Substitutions in a minibinder against a bacterial putative flavohemoprotein

A histidine lying among aromatic and aliphatic side chains was the landmark of this largely helical site on a bacterial putative flavohemoprotein. The binder was a 94-residue minibinder with three helices.

Target sequence: MAINTDLIKASAQLIAPLGSKVTEYFYNTMFTDHPEVRKMFPAEMGVQAQRLFDSIVYITSNIDKPDALVPYLQRLGSGHIKFDTRPEHYPIVGNSLMKTLAHFAGPAWTKEMAEAWSEAYNLAASVMIEAASKSMDPARYQPISAK

Starting binder: DDDDDEFFEEIMEQFEALAEESGDEERPFIYAYFLPLGFFEYEAGMFLLELEHEQNGGNEEEFEEAKRELREEYKEGLRRFLAAFREEVEEENQ

The two are predicted to dock like this:
Amino acid sequence: MAINTDLIKASAQLIAPLGSKVTEYFYNTMFTDHPEVRKMFPAEMGVQAQRLFDSIVYITSNIDKPDALVPYLQRLGSGHIKFDTRPEHYPIVGNSLMKTLAHFAGPAWTKEMAEAWSEAYNLAASVMIEAASKSMDPARYQPISAK
Amino acid sequence: DDDDDEFFEEIMEQFEALAEESGDEERPFIYAYFLPLGFFEYEAGMFLLELEHEQNGGNEEEFEEAKRELREEYKEGLRRFLAAFREEVEEENQ
């Protein structure tokens, strides 16, 4: 799968000066589309929005450097809480991200840019999902339907 | 950190118990938490703290305190997620 890294970097440069306003919009879009998840997040989203923005900057700055990017995504996918990964939930987050990018890019948001970001997101999600599943301790986690 | 190990073990036990009680329908909320707040934000935050320290140096005590603060924020996020997950399970079971 080939990622249009030049287009990702160019579009990221359009949103970089806006800072965490971009990711605040992302969370508001997600909560509007999926109000059922709002209670799982803190009342003040500023810190979370800033951290997500910094992560997006790192990912886009390294989108053409798989030696840096893949380990970062693997680390993001593996964490302290070990649950089954649910691939159907990534489109929810991805849709909110695409709406956010389209909003801030405005007329600059082309079909080619949308396709590039969608492909980049899906690849990142697949790396994170694989890393999360590999970091599971099968002895500790038992699916409800298993013994 | 021994205290952290006990905390995460207890949280895992409570998530596992709720997941068993609820079935698969409750796992969508884990994903919503995982990406924007949970594993994603904690691991990204730790990585970026470590990267800045490696690149720019700085006071080691301040660096370790910043990491501890991030870890405590993550633990509080997990408590909040668990409470929301429990509430959702109770609503489904009435």

That histidine was target H80. All structures and binding outcomes here were predicted by a model, not measured. Each round was compared with the baseline, the best design up to that point.

1. R27→Q with F81→M left predicted binding about level, so the baseline stood. Binder R27 had formed a salt bridge with target D84 but also sat near target R86, so glutamine may have removed an attraction and a repulsion together. Methionine at 81 preserved the contact with target M40.

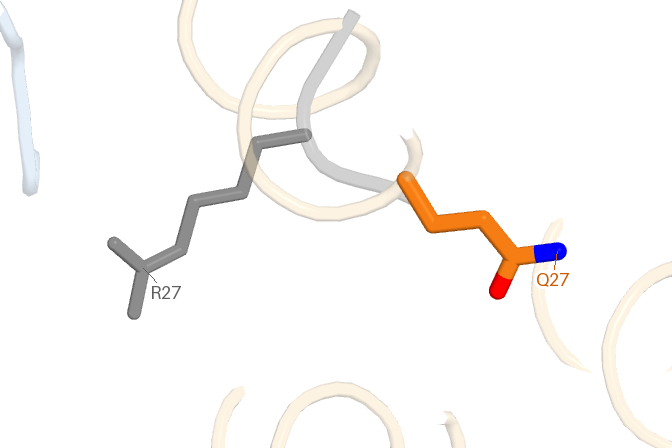
R27→Q, with the old binder overlaid on the new pose, the old side chain gray and the new orange; target residues, blue in other close-ups, are too distant to appear. Each close-up shows one of several predicted models, with close polar atoms joined by dashes; only those that persist from model to model count as bonds in the text.

2. F8→I with A44→S outperformed the baseline in silico and replaced it. Position 8 moved from target H80 to F83. Where alanine had only grazed the surface, serine hydrogen-bonded to target S55 and Y72, plausibly suiting their hydroxyls. The pose also shifted, so neither substitution could take sole credit.

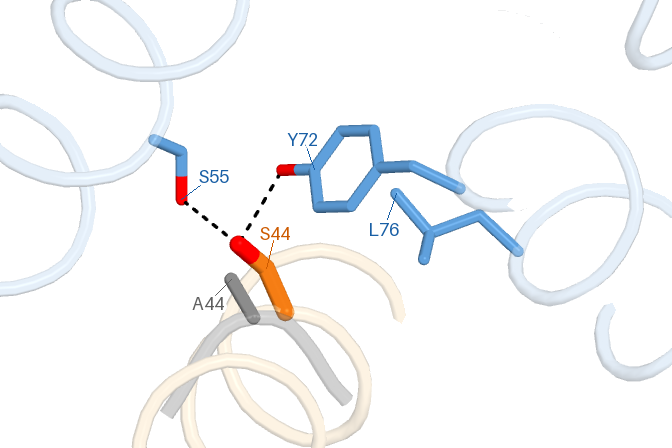
A44→S beside target S55, Y72 and L76.

3. For P36→M with A84→T, the predicted effect was positive, and both were kept. Proline had touched target T85 and made a backbone hydrogen bond to H80. Methionine reached target H80, T85, H89 and Y90, suggesting that a long, flexible chain filled this ring-lined space better. Threonine retained alanine's contacts with target K39 and M40.

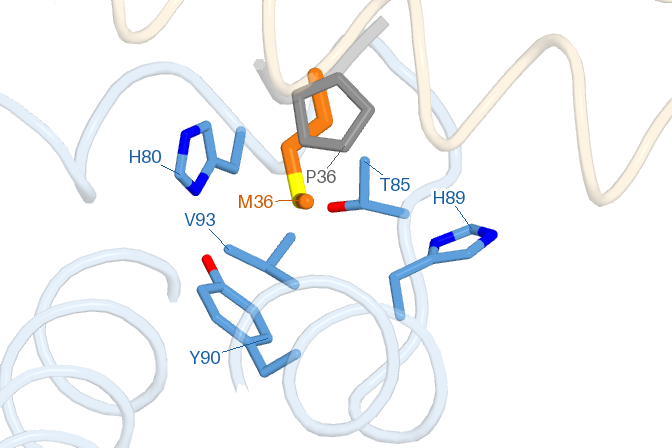
P36→M among target H80, T85, H89, Y90 and V93.

4. D5→S with R80→M made no clear predicted difference and was dropped. Serine hydrogen-bonded to target K82, which aspartate had rested against, while position 80 lost its hold on target M40.

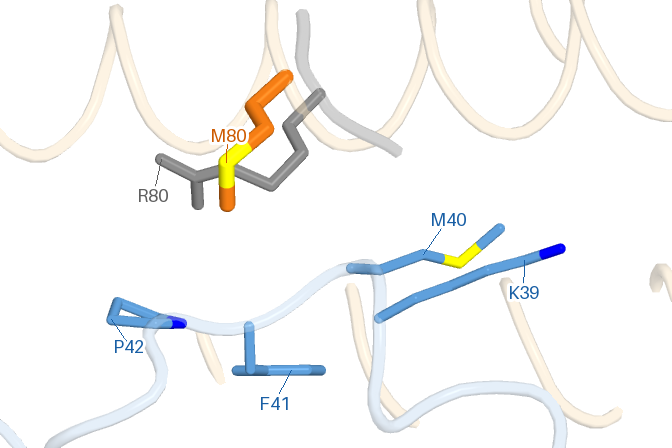
R80→M with target K39, M40, F41 and P42.

5. I8→V with E50→K was predicted to diminish binding and was discarded. Valine kept isoleucine's contacts with target K82 and F83. The likelier cause was the charge reversal at binder position 50, which broke a salt bridge to target R75 and left lysine without a steady partner.

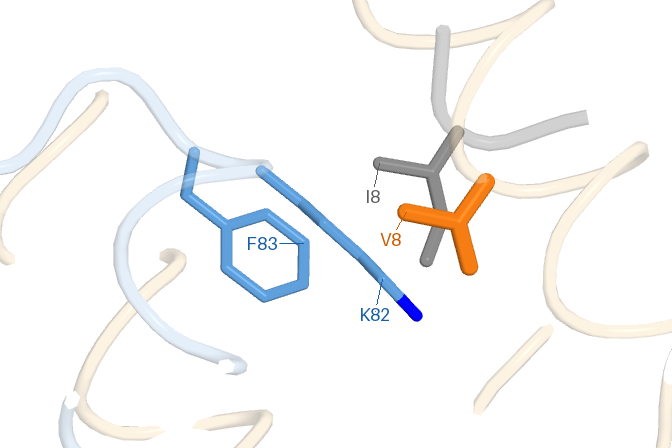
I8→V next to target K82 and F83.

6. E73→V with F81→W underperformed in silico, leaving the baseline intact. Valine could not reproduce glutamate's hydrogen bond to target Q48 or its salt bridge to R51. Tryptophan reached target F41 as well as M40. The lost polar pairing, the bulkier ring or both may have been responsible.

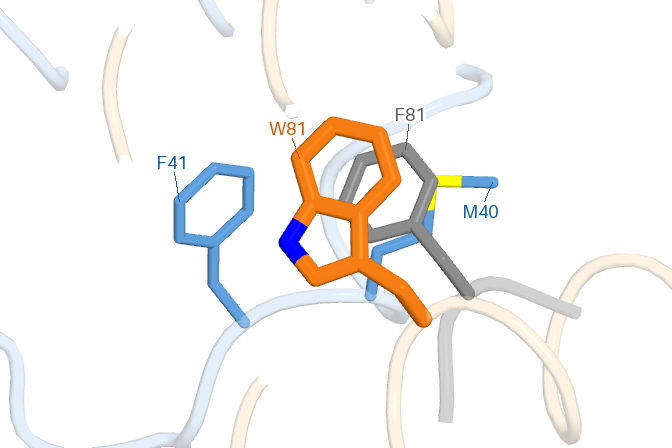
F81→W with target M40 and F41.

7. The predicted effect of I8→T with F47→L was neutral, and neither was retained. Threonine still met target K82 and F83. Leucine stayed against target Y72 and R75 while trading Y58 for L76, so an aromatic ring seemed dispensable there.

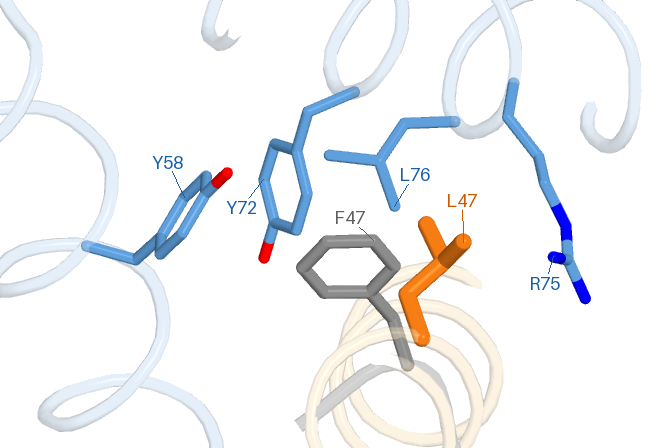
F47→L amid target Y58, Y72, R75 and L76.

8. Y31→V with Y74→L roughly matched the baseline in silico and was set aside. The shorter side chain at 31 kept target M40 but lost V37, and position 74 gave up only a glancing contact with target F83.

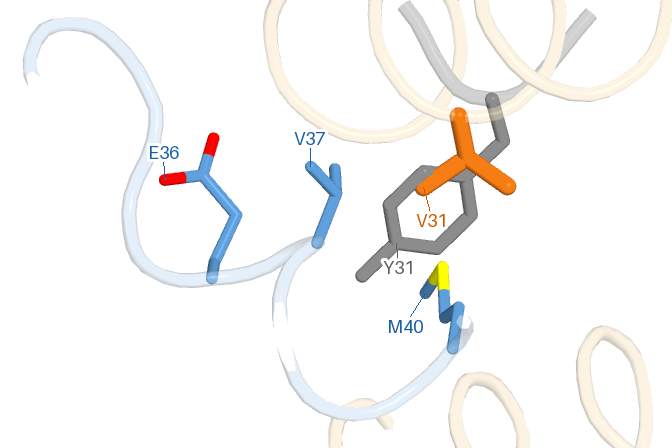
Y31→V with target E36, V37 and M40.

9. A32→G with F34→L had a negative predicted effect and was rejected. Leucine retained target M30, V37 and F41 but lost H34. Of alanine's faint contacts, glycine kept only target H89. Binder Y33 and L37 also left target M30. Glycine may have loosened the second helix, or branched leucine may have fitted poorly.

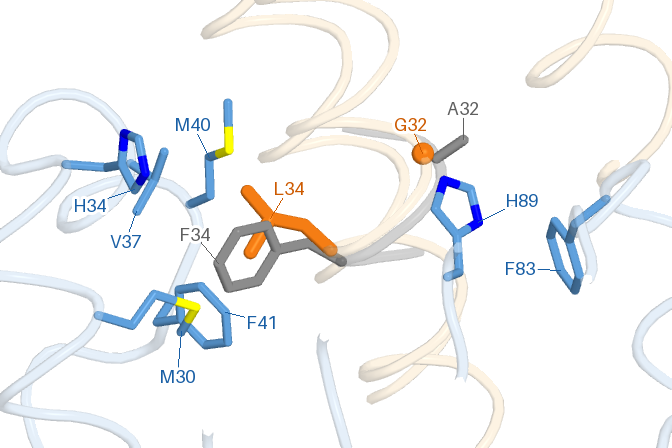
F34→L and A32→G with target residues including M30, H34, V37, F41 and H89.

10. E16→R with F34→Y left predicted binding essentially unchanged, and the baseline stayed. Tyrosine reproduced phenylalanine's contacts with target M30, H34, V37 and F41. Previously unengaged, position 16 gained a salt bridge to target D84, without evident benefit.

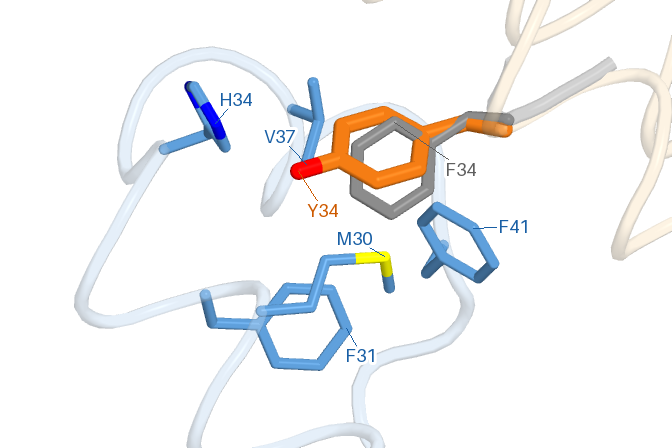
F34→Y among target M30, F31, H34, V37 and F41.

11. L48→M with L70→E came out about even in silico and was not adopted. Methionine kept target Y58 but lost D54, while glutamate turned a simple contact with target R51 into a salt bridge. Binder F40 left target L52 and S55 and met H80, so gains and losses may have cancelled.

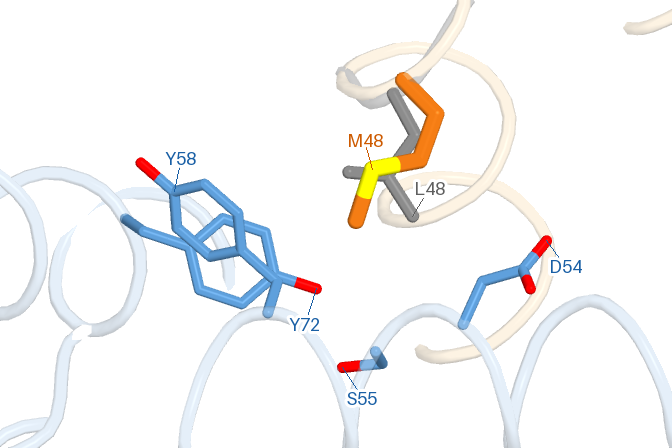
L48→M with target D54, S55, Y58 and Y72.

12. F15→Y with Y33→A was predicted to boost binding, giving a new baseline. Position 15 had no steady target contact before or after. Alanine at 33 kept target H89 and I92 but lost M30 and V93, while binder A32 settled against target H89 and binder F34 reached target F31. Removing the large ring perhaps let the helix seat better.

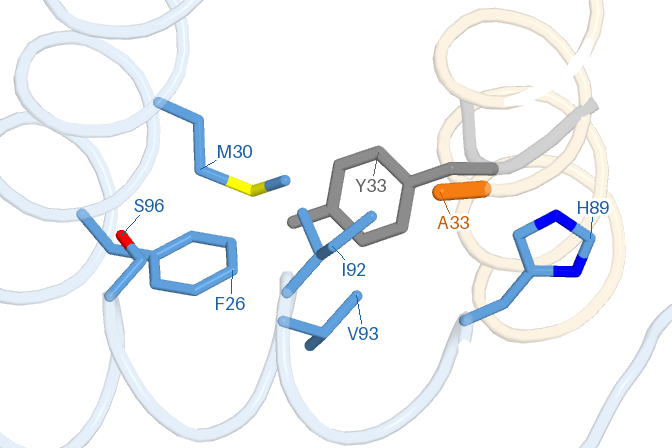
Y33→A with target F26, M30, H89, I92, V93 and S96.

13. F29→I, F34→M, E41→V and G77→M together outperformed the baseline in silico and were carried forward. Isoleucine largely withdrew from target E88, H89 and I92. Methionine at 34 kept target M30, V37 and F41, exchanging F31 and H34 for M40. Valine gave up glutamate's hydrogen bond to target Y27 and contact with Q48 to lie against R51 and L52. Position 77 now brushed target M40. Better nonpolar fit or a third helix stiffened by losing glycine could have helped, but no substitution was tested alone.

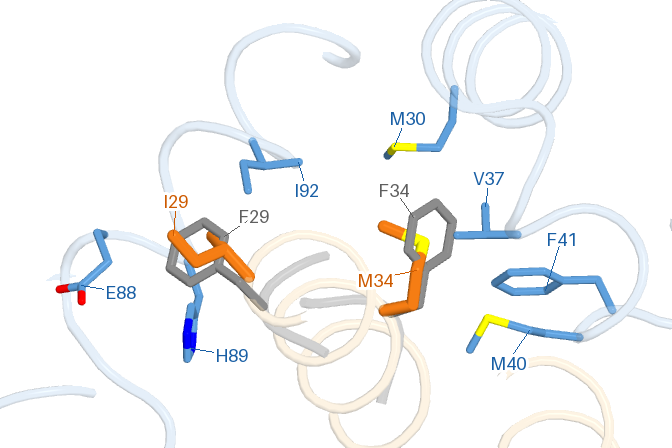
F34→M and F29→I with target M30, V37, M40, F41, E88, H89 and I92.

14. With F39→Y and G45→S, the predicted effect was negligible, and both were dropped. Tyrosine met target G79, H80 and F83 just as phenylalanine had. Serine added a contact with target R51 that glycine had lacked, to no apparent advantage.

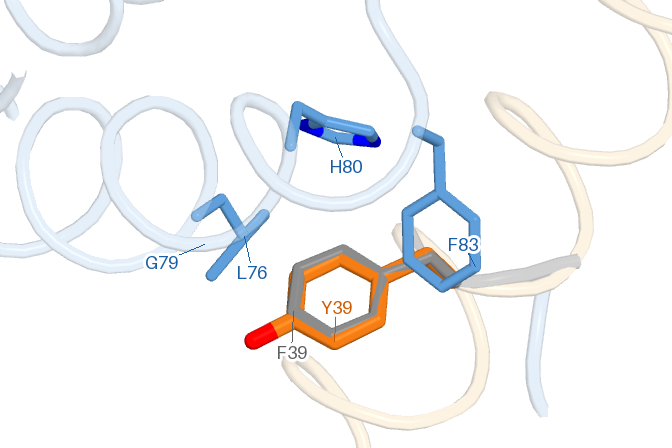
F39→Y beside target L76, G79, H80 and F83.

15. L48→M with R80→Q performed on a par with the baseline in silico and did not replace it. Methionine stayed on target Y58, swapping D54 for Y72. Glutamine still touched target M40 but lost arginine's hydrogen bond to that backbone and its reach to F41 and P42, suggesting those contacts were dispensable.

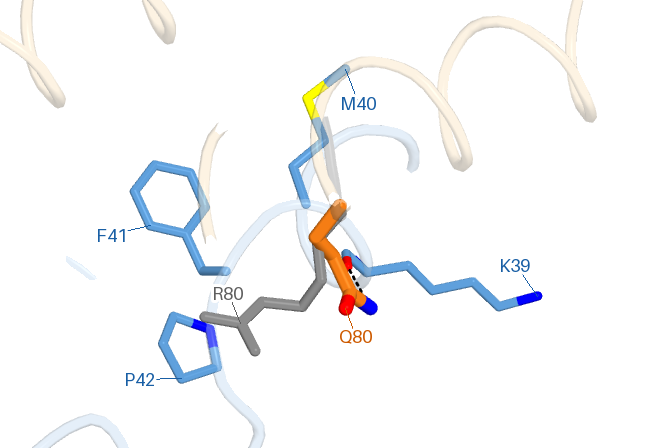
R80→Q with target K39, M40, F41 and P42.

16. Y31→K with L51→F was predicted to diminish binding and was not kept. Lysine held target M40 but lost E36, despite their opposite charges. Phenylalanine lost leucine's contact with target Y58, perhaps because the rigid ring could not fit there. Either loss could have mattered.

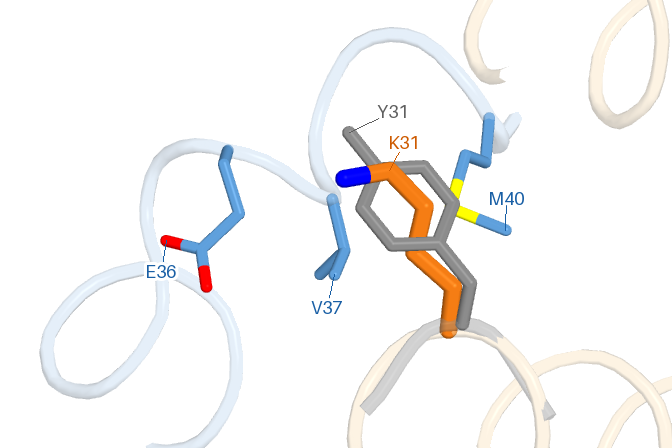
Y31→K with target E36, V37 and M40.

The best design came from round 13 and also carried the substitutions from rounds 2, 3 and 12. It far outperformed the start in silico, with a confidently predicted interface.

Final binder: DDDDDEFIEEIMEQYEALAEESGDEERPIIYAAMLMLGFFVYESGMFLLELEHEQNGGNEEEFEEAKRELREEYKEMLRRFLATFREEVEEENQ

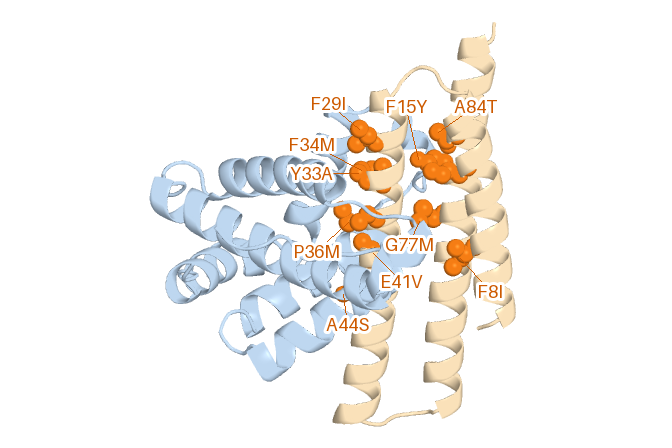
The final complex, with the target pale blue, the binder pale orange and side chains that differ from the start as orange spheres.

For this target, the predictions favored a largely nonpolar second helix carrying the interface. Flexible binder M36 lay against target H80 and Y90, binder F39 against target H80 and F83, and binder F40 against target L52, L76 and M128. Methionine or an aromatic ring suited position 34, while small side chains suited 33 (alanine) and 44 (serine, facing target hydroxyls). Aliphatic residues served at 8, 41, 48 and 51, and phenylalanine or leucine at 47. Binder E50 and E73 supplied acidic partners for target R75 and R51.

Because substitutions came in groups, the cautions remained inferences. The predictions disfavored designs that removed either acid, combined glycine at 32 with leucine at 34, or combined lysine at 31 with phenylalanine at 51. They favored keeping those two salt bridges and refining the fit of the second helix, whereas extra salt bridges from positions 16 and 70 brought no predicted gain.